Researcher: This site on a rosid glutathione transferase mixes oily helix surfaces, charged side chains and a strand with backbone groups to satisfy. How does a 67-residue minibinder cover the first without stranding the others?

Target: MVMQPFGQVPAFEEGDLKLFESRATTHYIAHEYADKGTQLLLPGSNKTMAVFQLWKEVEAHQFDPPSTKLVFELRYKPHFGMTTDTAVVEEYEAKFAKVLDVYEARLAESKYLACDHFTLADLHHLPTVQYLLGSSAKKLFDSRPHVSAWVADITARPAWSKVMGMLKQ

Starting binder: MKKSFEGRILRFYYFPEGKIFVLEIDPAKEEPVEEKVKKMLKILKKYPSNESRRMLFILAYLIDLFG

Structure prediction before any mutation:
């Protein structure tokens, strides 16, 4: 076994610690460095931690599959001169819209997904949300006012803007 | 995250198409971390994947936030 036992996934090392899976890795980093300013984890009661974990799982299992299919069709394929499959886009826009309806209802009751402040549960969406904003899928965010406000809030964060500036997007 | 990065070497590995690319942050070395992150982001543009995009972009965010 090398540093990534499932093949071509990225890997992370810190001293003798070796991790893979981006969501596990970012959680470790957020936990290890939690006392350095912006709190990305949701410490508190078991109930608040459970809601935080819930929205991390929703990202991984409900948001990510349809949204990353759209990123591939709408951003990666054109970038490499490949032709977008419009039937796949129609199918996955419909699936993603149903996920965003759930998000719209949640964000009508909560400023951020897990609670009233930005956490890792929100941050895990940023790479994919940013890529979809540069595609026709932007309409799916824009047509849902609470999702739209949330997208504007999380993409405007200074640390995220610096990351995007490094990419010149 | 000056205290947390002191004395620890952080490495991020990306393995596209059988190649090995490494982002290493060594607090004992005076190196331009932002330039190293930019180089890895260029590699990601050439060899995109959803998992590596998530890992690297959020790592870059966290390095900036905690650095």
């Amino acid at each position: 076994m090398v540093m990534q036992p499932f093949g071509q996934v990225p890997a992370f090392e810190e001293g003798d610690l070796k991790l893979f899976e981006s969501r596990a890795t970012t959680h470790y980093i957020a936990h290890e460095y939690a006392d350095k300013g912006t709190q990305l984890l949701l410490p508190g009661s078991n109930k608040t931690m459970a809601v935080f974990q819930l929205w991390k799982e929703v990202e991984a299992h409900q948001f990510d599959p349809p949204s990353t299919k759209l990123v591939f069709e709408l951003r990666y394929k054109p970038h490499f001169g490949m032709t977008t499959d419009t039937a796949v886009v129609e199918e996955y826009e419909a699936k993603f819209a149903k996920v965003l309806d759930v998000y719209e209802a949640r964000l009508a009751e909560s400023k951020y997904l897990a609670c009233d402040h930005f956490t890792l549960a929100d941050l895990h969406h940023l790479p994919t949300v940013q890529y979809l904003l540069g595609s026709s899928a932007k309409k799916l965010f824009d047509s849902r006012p609470h999702v739209s406000a949330w997208v504007a809030d999380i993409t405007a964060r200074p640390a995220w803007s610096k990351v995007m500036g490094m990419l010149k997007q | 995250m000056k205290k947390s990065f002191e004395g620890r070497i952080l490495r991020f590995y990306y393995f596209p198409e059988g190649k090995i690319f490494v982002l290493e942050i060594d607090p004992a070395k005076e190196e331009p971390v932002e330039e190293k992150v930019k180089k890895m982001l260029k590699i990601l543009k050439k060899y995109p994947s959803n998992e590596s995009r998530r890992m690297l972009f959020i790592l870059a965010y966290l390095i900036d936030l905690f650095g």

Modeller: The structures and binding outcomes here are computed, not measured. Each change names a binder position, and the residues it contacts are the target's.

Researcher: The first trial is L59R+D64P. Leu59 grazes Ile29, and Asp64 forms a salt bridge with Lys162. Does this strengthen binding?

Modeller: No, predicted binding stays about the same, so the start remains the current lead. The binder shifts: Arg59 hydrogen-bonds to Ser22 but nears the positive Arg23, while Pro64 rests on Ile29. Gains and losses may cancel.

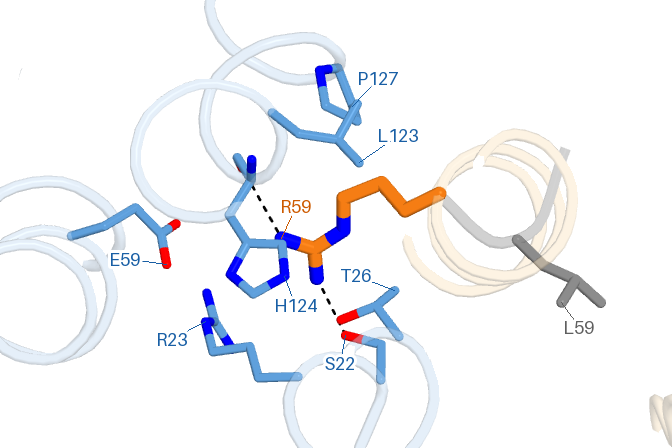
L59R near target Ser22, Arg23 and His124, with the old binder overlaid on the new pose; old side chains are gray, new ones orange and target residues blue. Dashes in these pictures mark polar contacts in a single prediction; the discussion ignores those that don't recur across predictions.

Researcher: Phe57 lies against Pro127, Tyr131 and Trp160, and Asp64 pairs with Lys162. Does F57Y+D64F bind better?

Modeller: Yes, predicted binding rises greatly, making this the current lead. The binder reseats, with Tyr57 against Thr26, Leu123, His124 and Pro127 and hydrogen-bonded to Ser22. Phe64 covers Gly37 and Thr38. A ring with a polar tip plausibly suits this mixed pocket, though neither change is isolated.

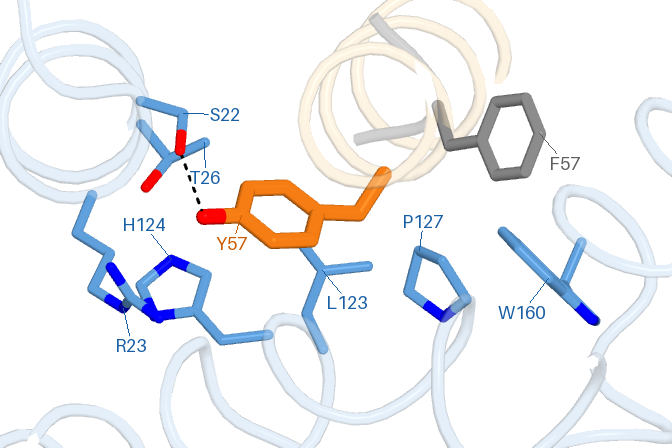
F57Y near target Ser22, His124 and Pro127.

Researcher: Arg8 bridges Glu14 and Glu32 and bonds to Tyr28 and Tyr33. Lys38 skims Met166, and Pro48 touches Phe80. Is R8M+K38E+P48L stronger, weaker or unchanged?

Modeller: Much weaker, by prediction. The pose moves, with Glu38 on Met166 and Leu48 reaching Tyr76. Met8 still touches Glu14, but losing its polar links probably costs.

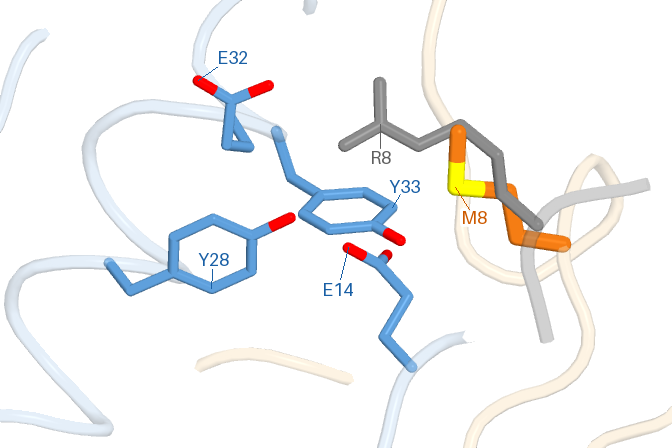
R8M near target Glu14, Tyr28 and Glu32.

Researcher: Phe15 touches Gln4, and Glu30 has no lasting partner. Does F15L+E30L cost anything?

Modeller: No cost; modelled binding holds, and the current lead stays. Leu15 meets Val9 and Leu30 stays free, suggesting both are peripheral.

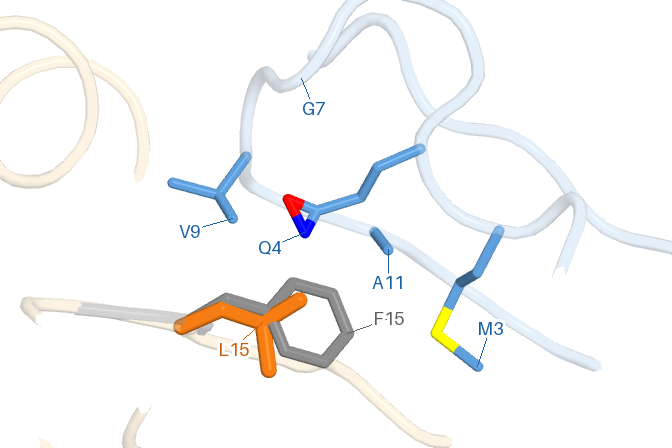
F15L near target Gln4 and Val9.

Researcher: Binder Phe12 sits on target Phe12 and Ile29, with Phe15 on Gln4. Does F12Y+F15V help or hurt?

Modeller: It is predicted to hurt. Tyr12 only brushes Ala11, Val15 meets Met1, and the binder's Arg8 loses its tyrosine bonds. The shifted pose may matter more than either side chain.

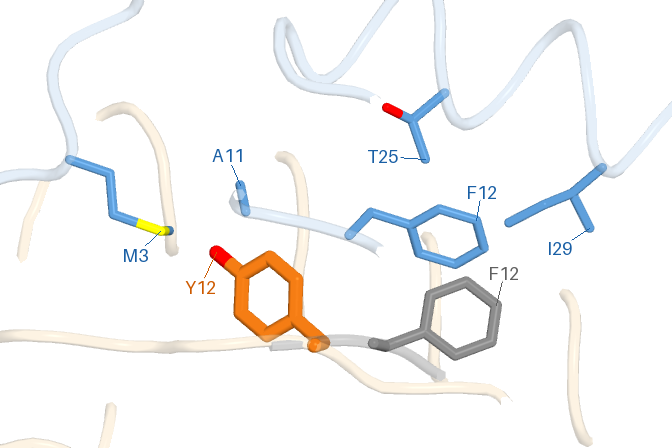
F12Y near target Ala11, Phe12 and Ile29.

Researcher: Leu10 contacts Phe12, Glu14 and Tyr33, Val37 grazes Met166, and Leu65 leans on Lys36. Does L10I+V37M+L65S strengthen binding?

Modeller: No, computed binding gets much weaker. Ile10 and Met37 keep the same partners, but the binder moves and Ser65 hardly reaches Ala159. Lost packing around Lys36 may contribute.

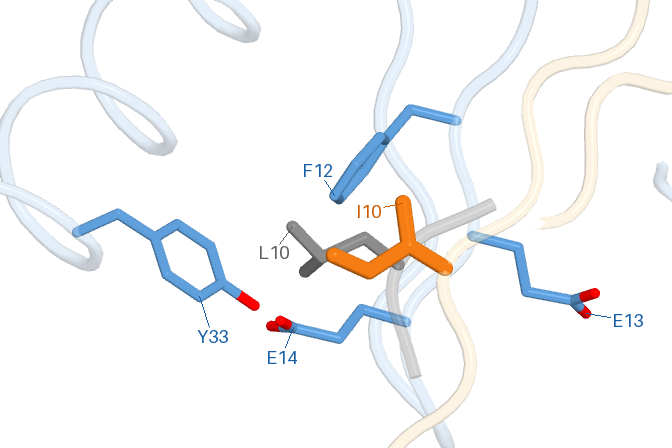
L10I near target Phe12, Glu14 and Tyr33.

Researcher: Pro48 rests on Phe80, and Ser52 has no regular contact. Does P48D+S52G bind better?

Modeller: No, it is expected to bind worse, although Asp48 touches Tyr76 and bonds to Tyr131. Gly52 contacts nothing. Losing proline and adding glycine may loosen the loop and helix.

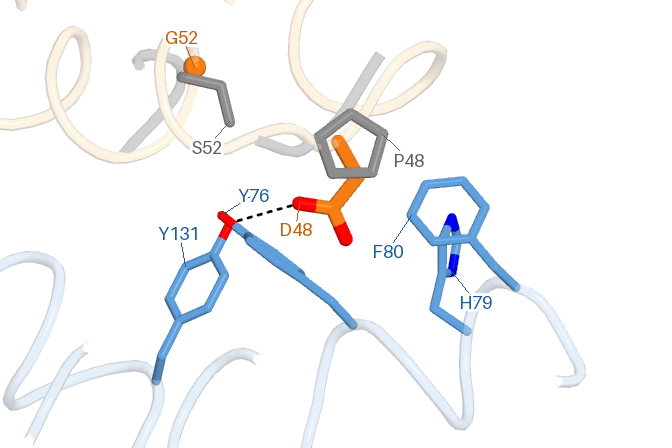
P48D+S52G near target Tyr76, Phe80 and Tyr131.

Researcher: Pro27 contacts Tyr33 and Lys36, Glu51 touches Val9, and Leu65 touches Lys36. Which bin for P27A+E51I+L65I: stronger, weaker or unchanged?

Modeller: Far weaker in the model. Ala27 and Ile51 keep those contacts, while Ile65 merely skims Lys36 and its neighbours. That hardly explains so large a drop.

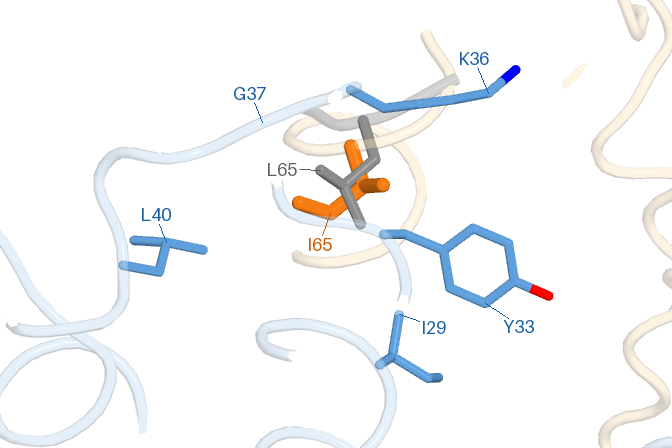
L65I near target Tyr33, Lys36 and Gly37.

Researcher: Arg8 holds both glutamates and both tyrosines, and Leu10 lies on Phe12, Glu14 and Tyr33. Does R8K+L10F cost us?

Modeller: Yes, predicted binding falls. Phe10 keeps its neighbours, but of those polar links Lys8 retains only Glu32. Arginine's broader, forked tip probably serves this cluster better.

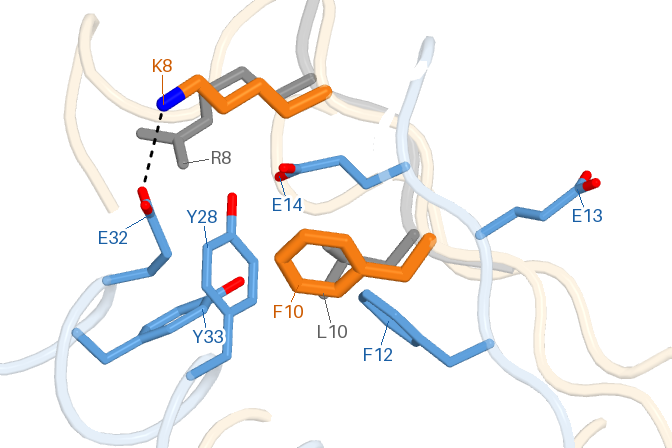
R8K+L10F near target Glu14, Glu32 and Tyr33.

Researcher: Phe5 touches Tyr33 and Lys36, Tyr61 contacts Thr26, Ile29, Ala30, Leu40 and Leu123, and Phe64 covers Gly37 and Thr38. Does F5Y+Y61R+F64D help or hurt?

Modeller: It helps predicted binding and becomes the current lead. Tyr5 keeps its partners. Arg61 still lies along Leu40 and Leu123, and both it and Asp64 hydrogen-bond to Thr38. Satisfying that loop's polar groups may help, though the changes share the credit.

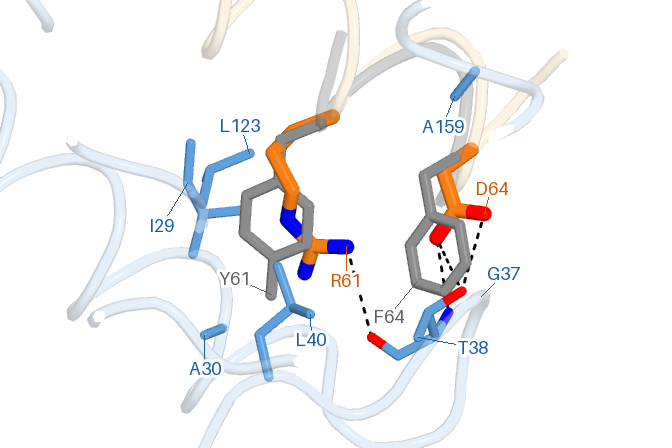
Y61R+F64D near target Thr38, Leu40 and Leu123.

Researcher: Phe15 now lacks a stable partner, and Leu41 touches Val163, Met166 and Leu167. Does F15L+L41W strengthen binding?

Modeller: No, modelled binding is about level, so the current lead stands. Leu15 finds Val9, and Trp41 bonds to Val163's backbone. The binder's Lys45 loses its bonds to the target's tail, perhaps offsetting that.

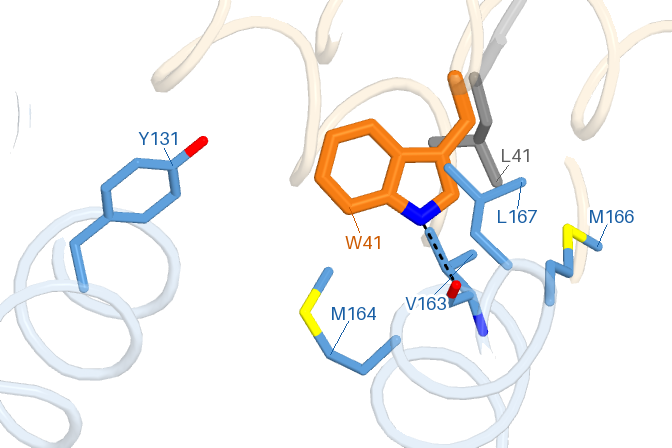
L41W near target Val163, Met164 and Leu167.

Researcher: Ile58 touches Ser22, Ala60 faces Ala159 and Trp160, and Phe66 covers Tyr33 and Lys36. Does I58H+A60L+F66E bind better?

Modeller: No, the prediction is worse. His58 adds Thr25 and Leu60 adds Leu123, but Glu66 loses contact. Giving up that aromatic packing is one likely cost.

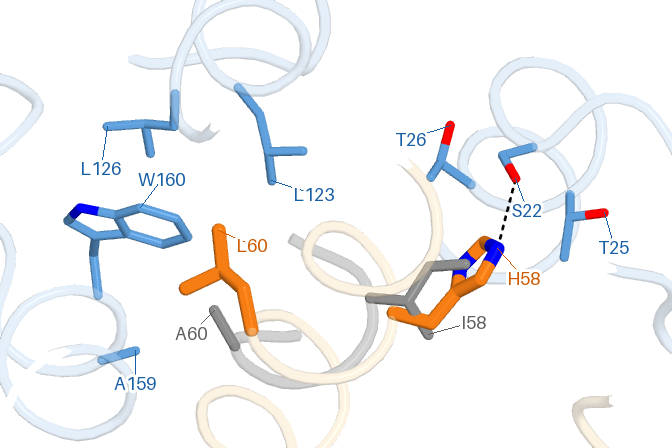
I58H+A60L near target Ser22, Leu123 and Trp160.

Researcher: Binder Phe12 contacts target Phe12 and Ile29. Arg54 pairs with target Asp64 near Arg23, and Arg61 bonds to Thr38. Is F12Y+R54L+R61H stronger, weaker or unchanged?

Modeller: Essentially unchanged, as computed, and not carried forward. Tyr12 touches Phe12 and Thr25. Leu54 sheds both attraction and repulsion, and His61 trades its bond for wider packing. These exchanges may balance.

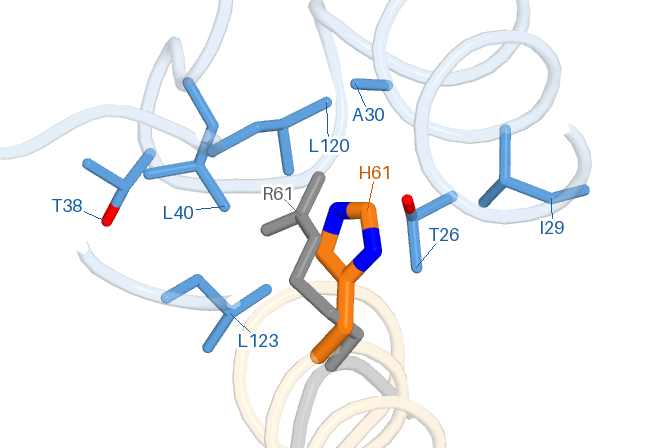
R61H near target Ile29, Thr38 and Leu40.

Researcher: Arg53 bonds to Thr68, Tyr76 and Thr128, Leu65 touches Tyr33 and Lys36, and Phe12 sits as before. Does F12Y+R53Q+L65W cost anything?

Modeller: Yes, a loss is predicted. Tyr12 keeps target Phe12 and Trp65 adds Ile29, but Gln53 holds only Tyr76. It is probably too short to span that polar network.

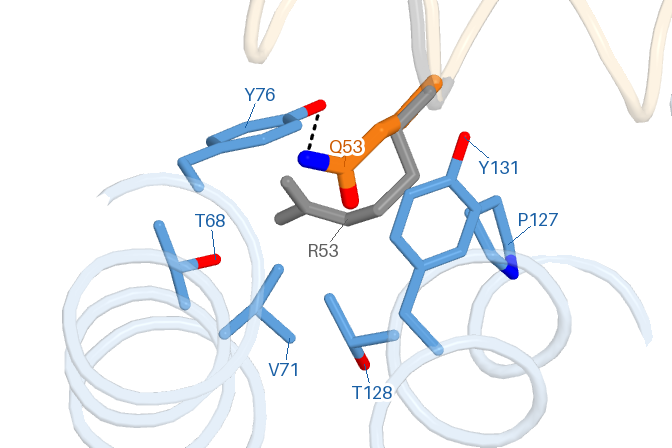
R53Q near target Thr68, Tyr76 and Thr128.

Researcher: Starting from those same Arg53 and Leu65 contacts, does R53H+L65D help or hurt?

Modeller: It hurts, by prediction. His53 lies on Pro127 and Tyr131 but bonds only to Tyr76, and Asp65 makes just glancing contacts. Either loss could contribute.

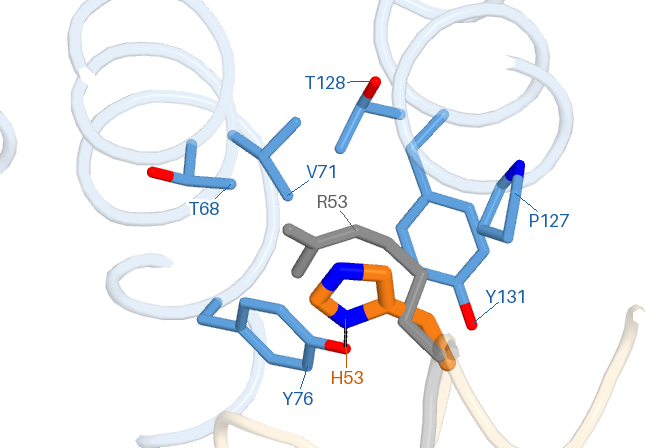
R53H near target Tyr76, Pro127 and Tyr131.

Researcher: Asn50 grazes Thr68 and Tyr76, while Arg61 bonds to Thr38 and lies along Leu40 and Leu123. Does N50R+R61P strengthen binding?

Modeller: No, expected binding drops sharply. Arg50 skims Tyr76, and Pro61 touches Thr26 and Leu123. Since histidine is tolerated without the Thr38 bond, proline's disruption of the helix is the likelier cause.

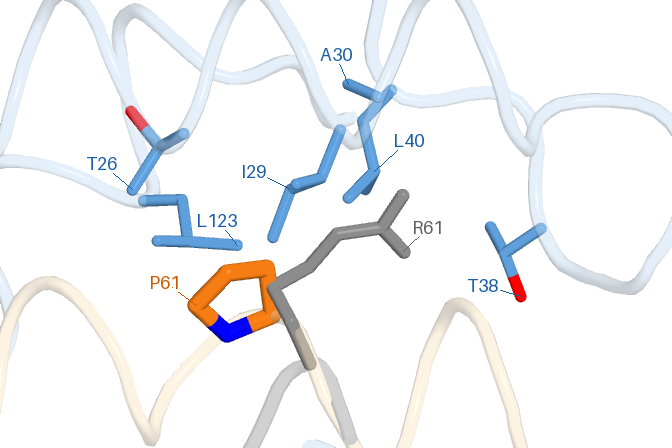
R61P near target Thr26, Thr38 and Leu123.

Researcher: Glu34 pairs with Lys162, Arg53 holds its network, and Tyr57 fills the pocket by Ser22. Does E34F+R53V+Y57K bind better?

Modeller: No, far worse in the model. Phe34 and Val53 keep some packing but lose their polar links. Lys57 bonds to Ser22, yet leaves Thr26 and Leu123 and brings positive charge near Arg23. All three may cost.

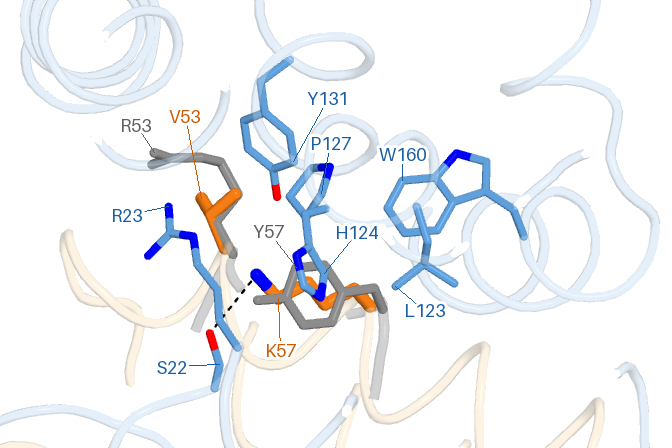
R53V+Y57K near target Ser22, Arg23 and Pro127.

Researcher: Phe15 has no consistent contact, and Ile58 touches Ser22. Which bin for F15W+I58R?

Modeller: A weaker predicted binder. Trp15 gains Met3 and Val9, and Arg58 still touches Ser22. The contacts leave this drop unexplained.

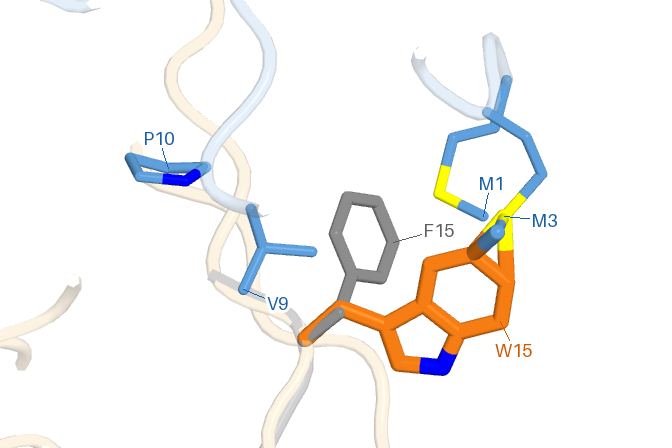
F15W near target Met3 and Val9.

Researcher: Lys38 touches Met166, Arg54 pairs with target Asp64, and the binder's own Asp64 bonds to Thr38. Does K38R+R54Q+D64M cost us?

Modeller: Yes, computed binding declines. Arg38 bonds to Gln169 and Gln54 to Ser22, while Met64 turns to Ala159. Losing the salt bridge is tolerated with Leu54, so leaving the Thr38 loop seems the likelier cost.

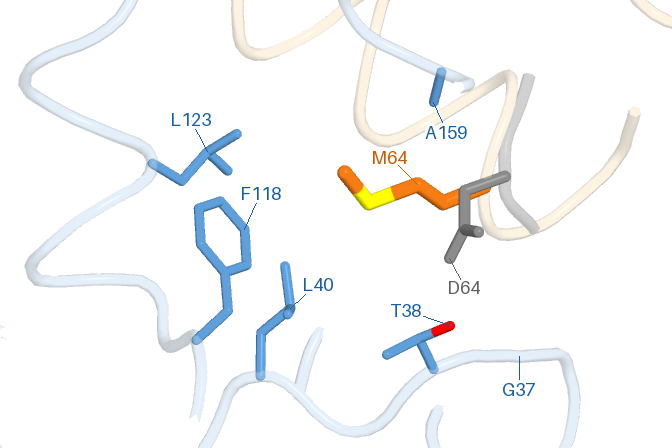
D64M near target Gly37, Thr38 and Ala159.

Researcher: Which design is best overall?

Modeller: The current lead, predicted to bind far better than the start. It carries F5Y+F57Y+Y61R, with position 64 back at aspartate.

Final binder: MKKSYEGRILRFYYFPEGKIFVLEIDPAKEEPVEEKVKKMLKILKKYPSNESRRMLYILARLIDLFG

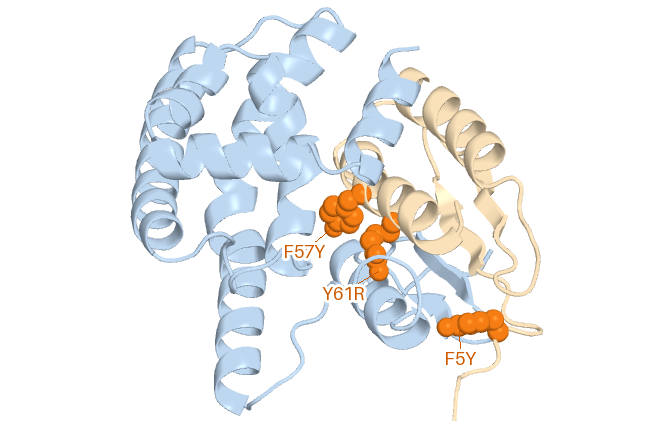
The final complex, with the target pale blue, the binder pale orange and side chains differing from the start as orange spheres.

Researcher: What does this target want from a binder?

Modeller: The predictions favor a helix combining packing with hydrogen bonds, though grouped changes leave individual credit uncertain. They favor the binder's Tyr57 in the Ser22 pocket, Arg53 spanning Thr68, Tyr76 and Thr128, and Arg61 and Asp64 at the Thr38 loop. Outside that helix, they favor Arg8 between Glu14 and Glu32, Pro48 against Phe80, and a strand whose Arg11 and Tyr13 pair through their backbone with Glu13 and Ala11.

Nonpolar binder side chains cover the rest: Leu41 and Leu56 on the target's last helix, and Leu10, Leu65 and Phe66 around Tyr33. The predictions argue against shortening Arg8 or Arg53, putting proline at 61, bringing a lysine at 57 close to Arg23, or placing small polar or acidic residues at 65 and 66.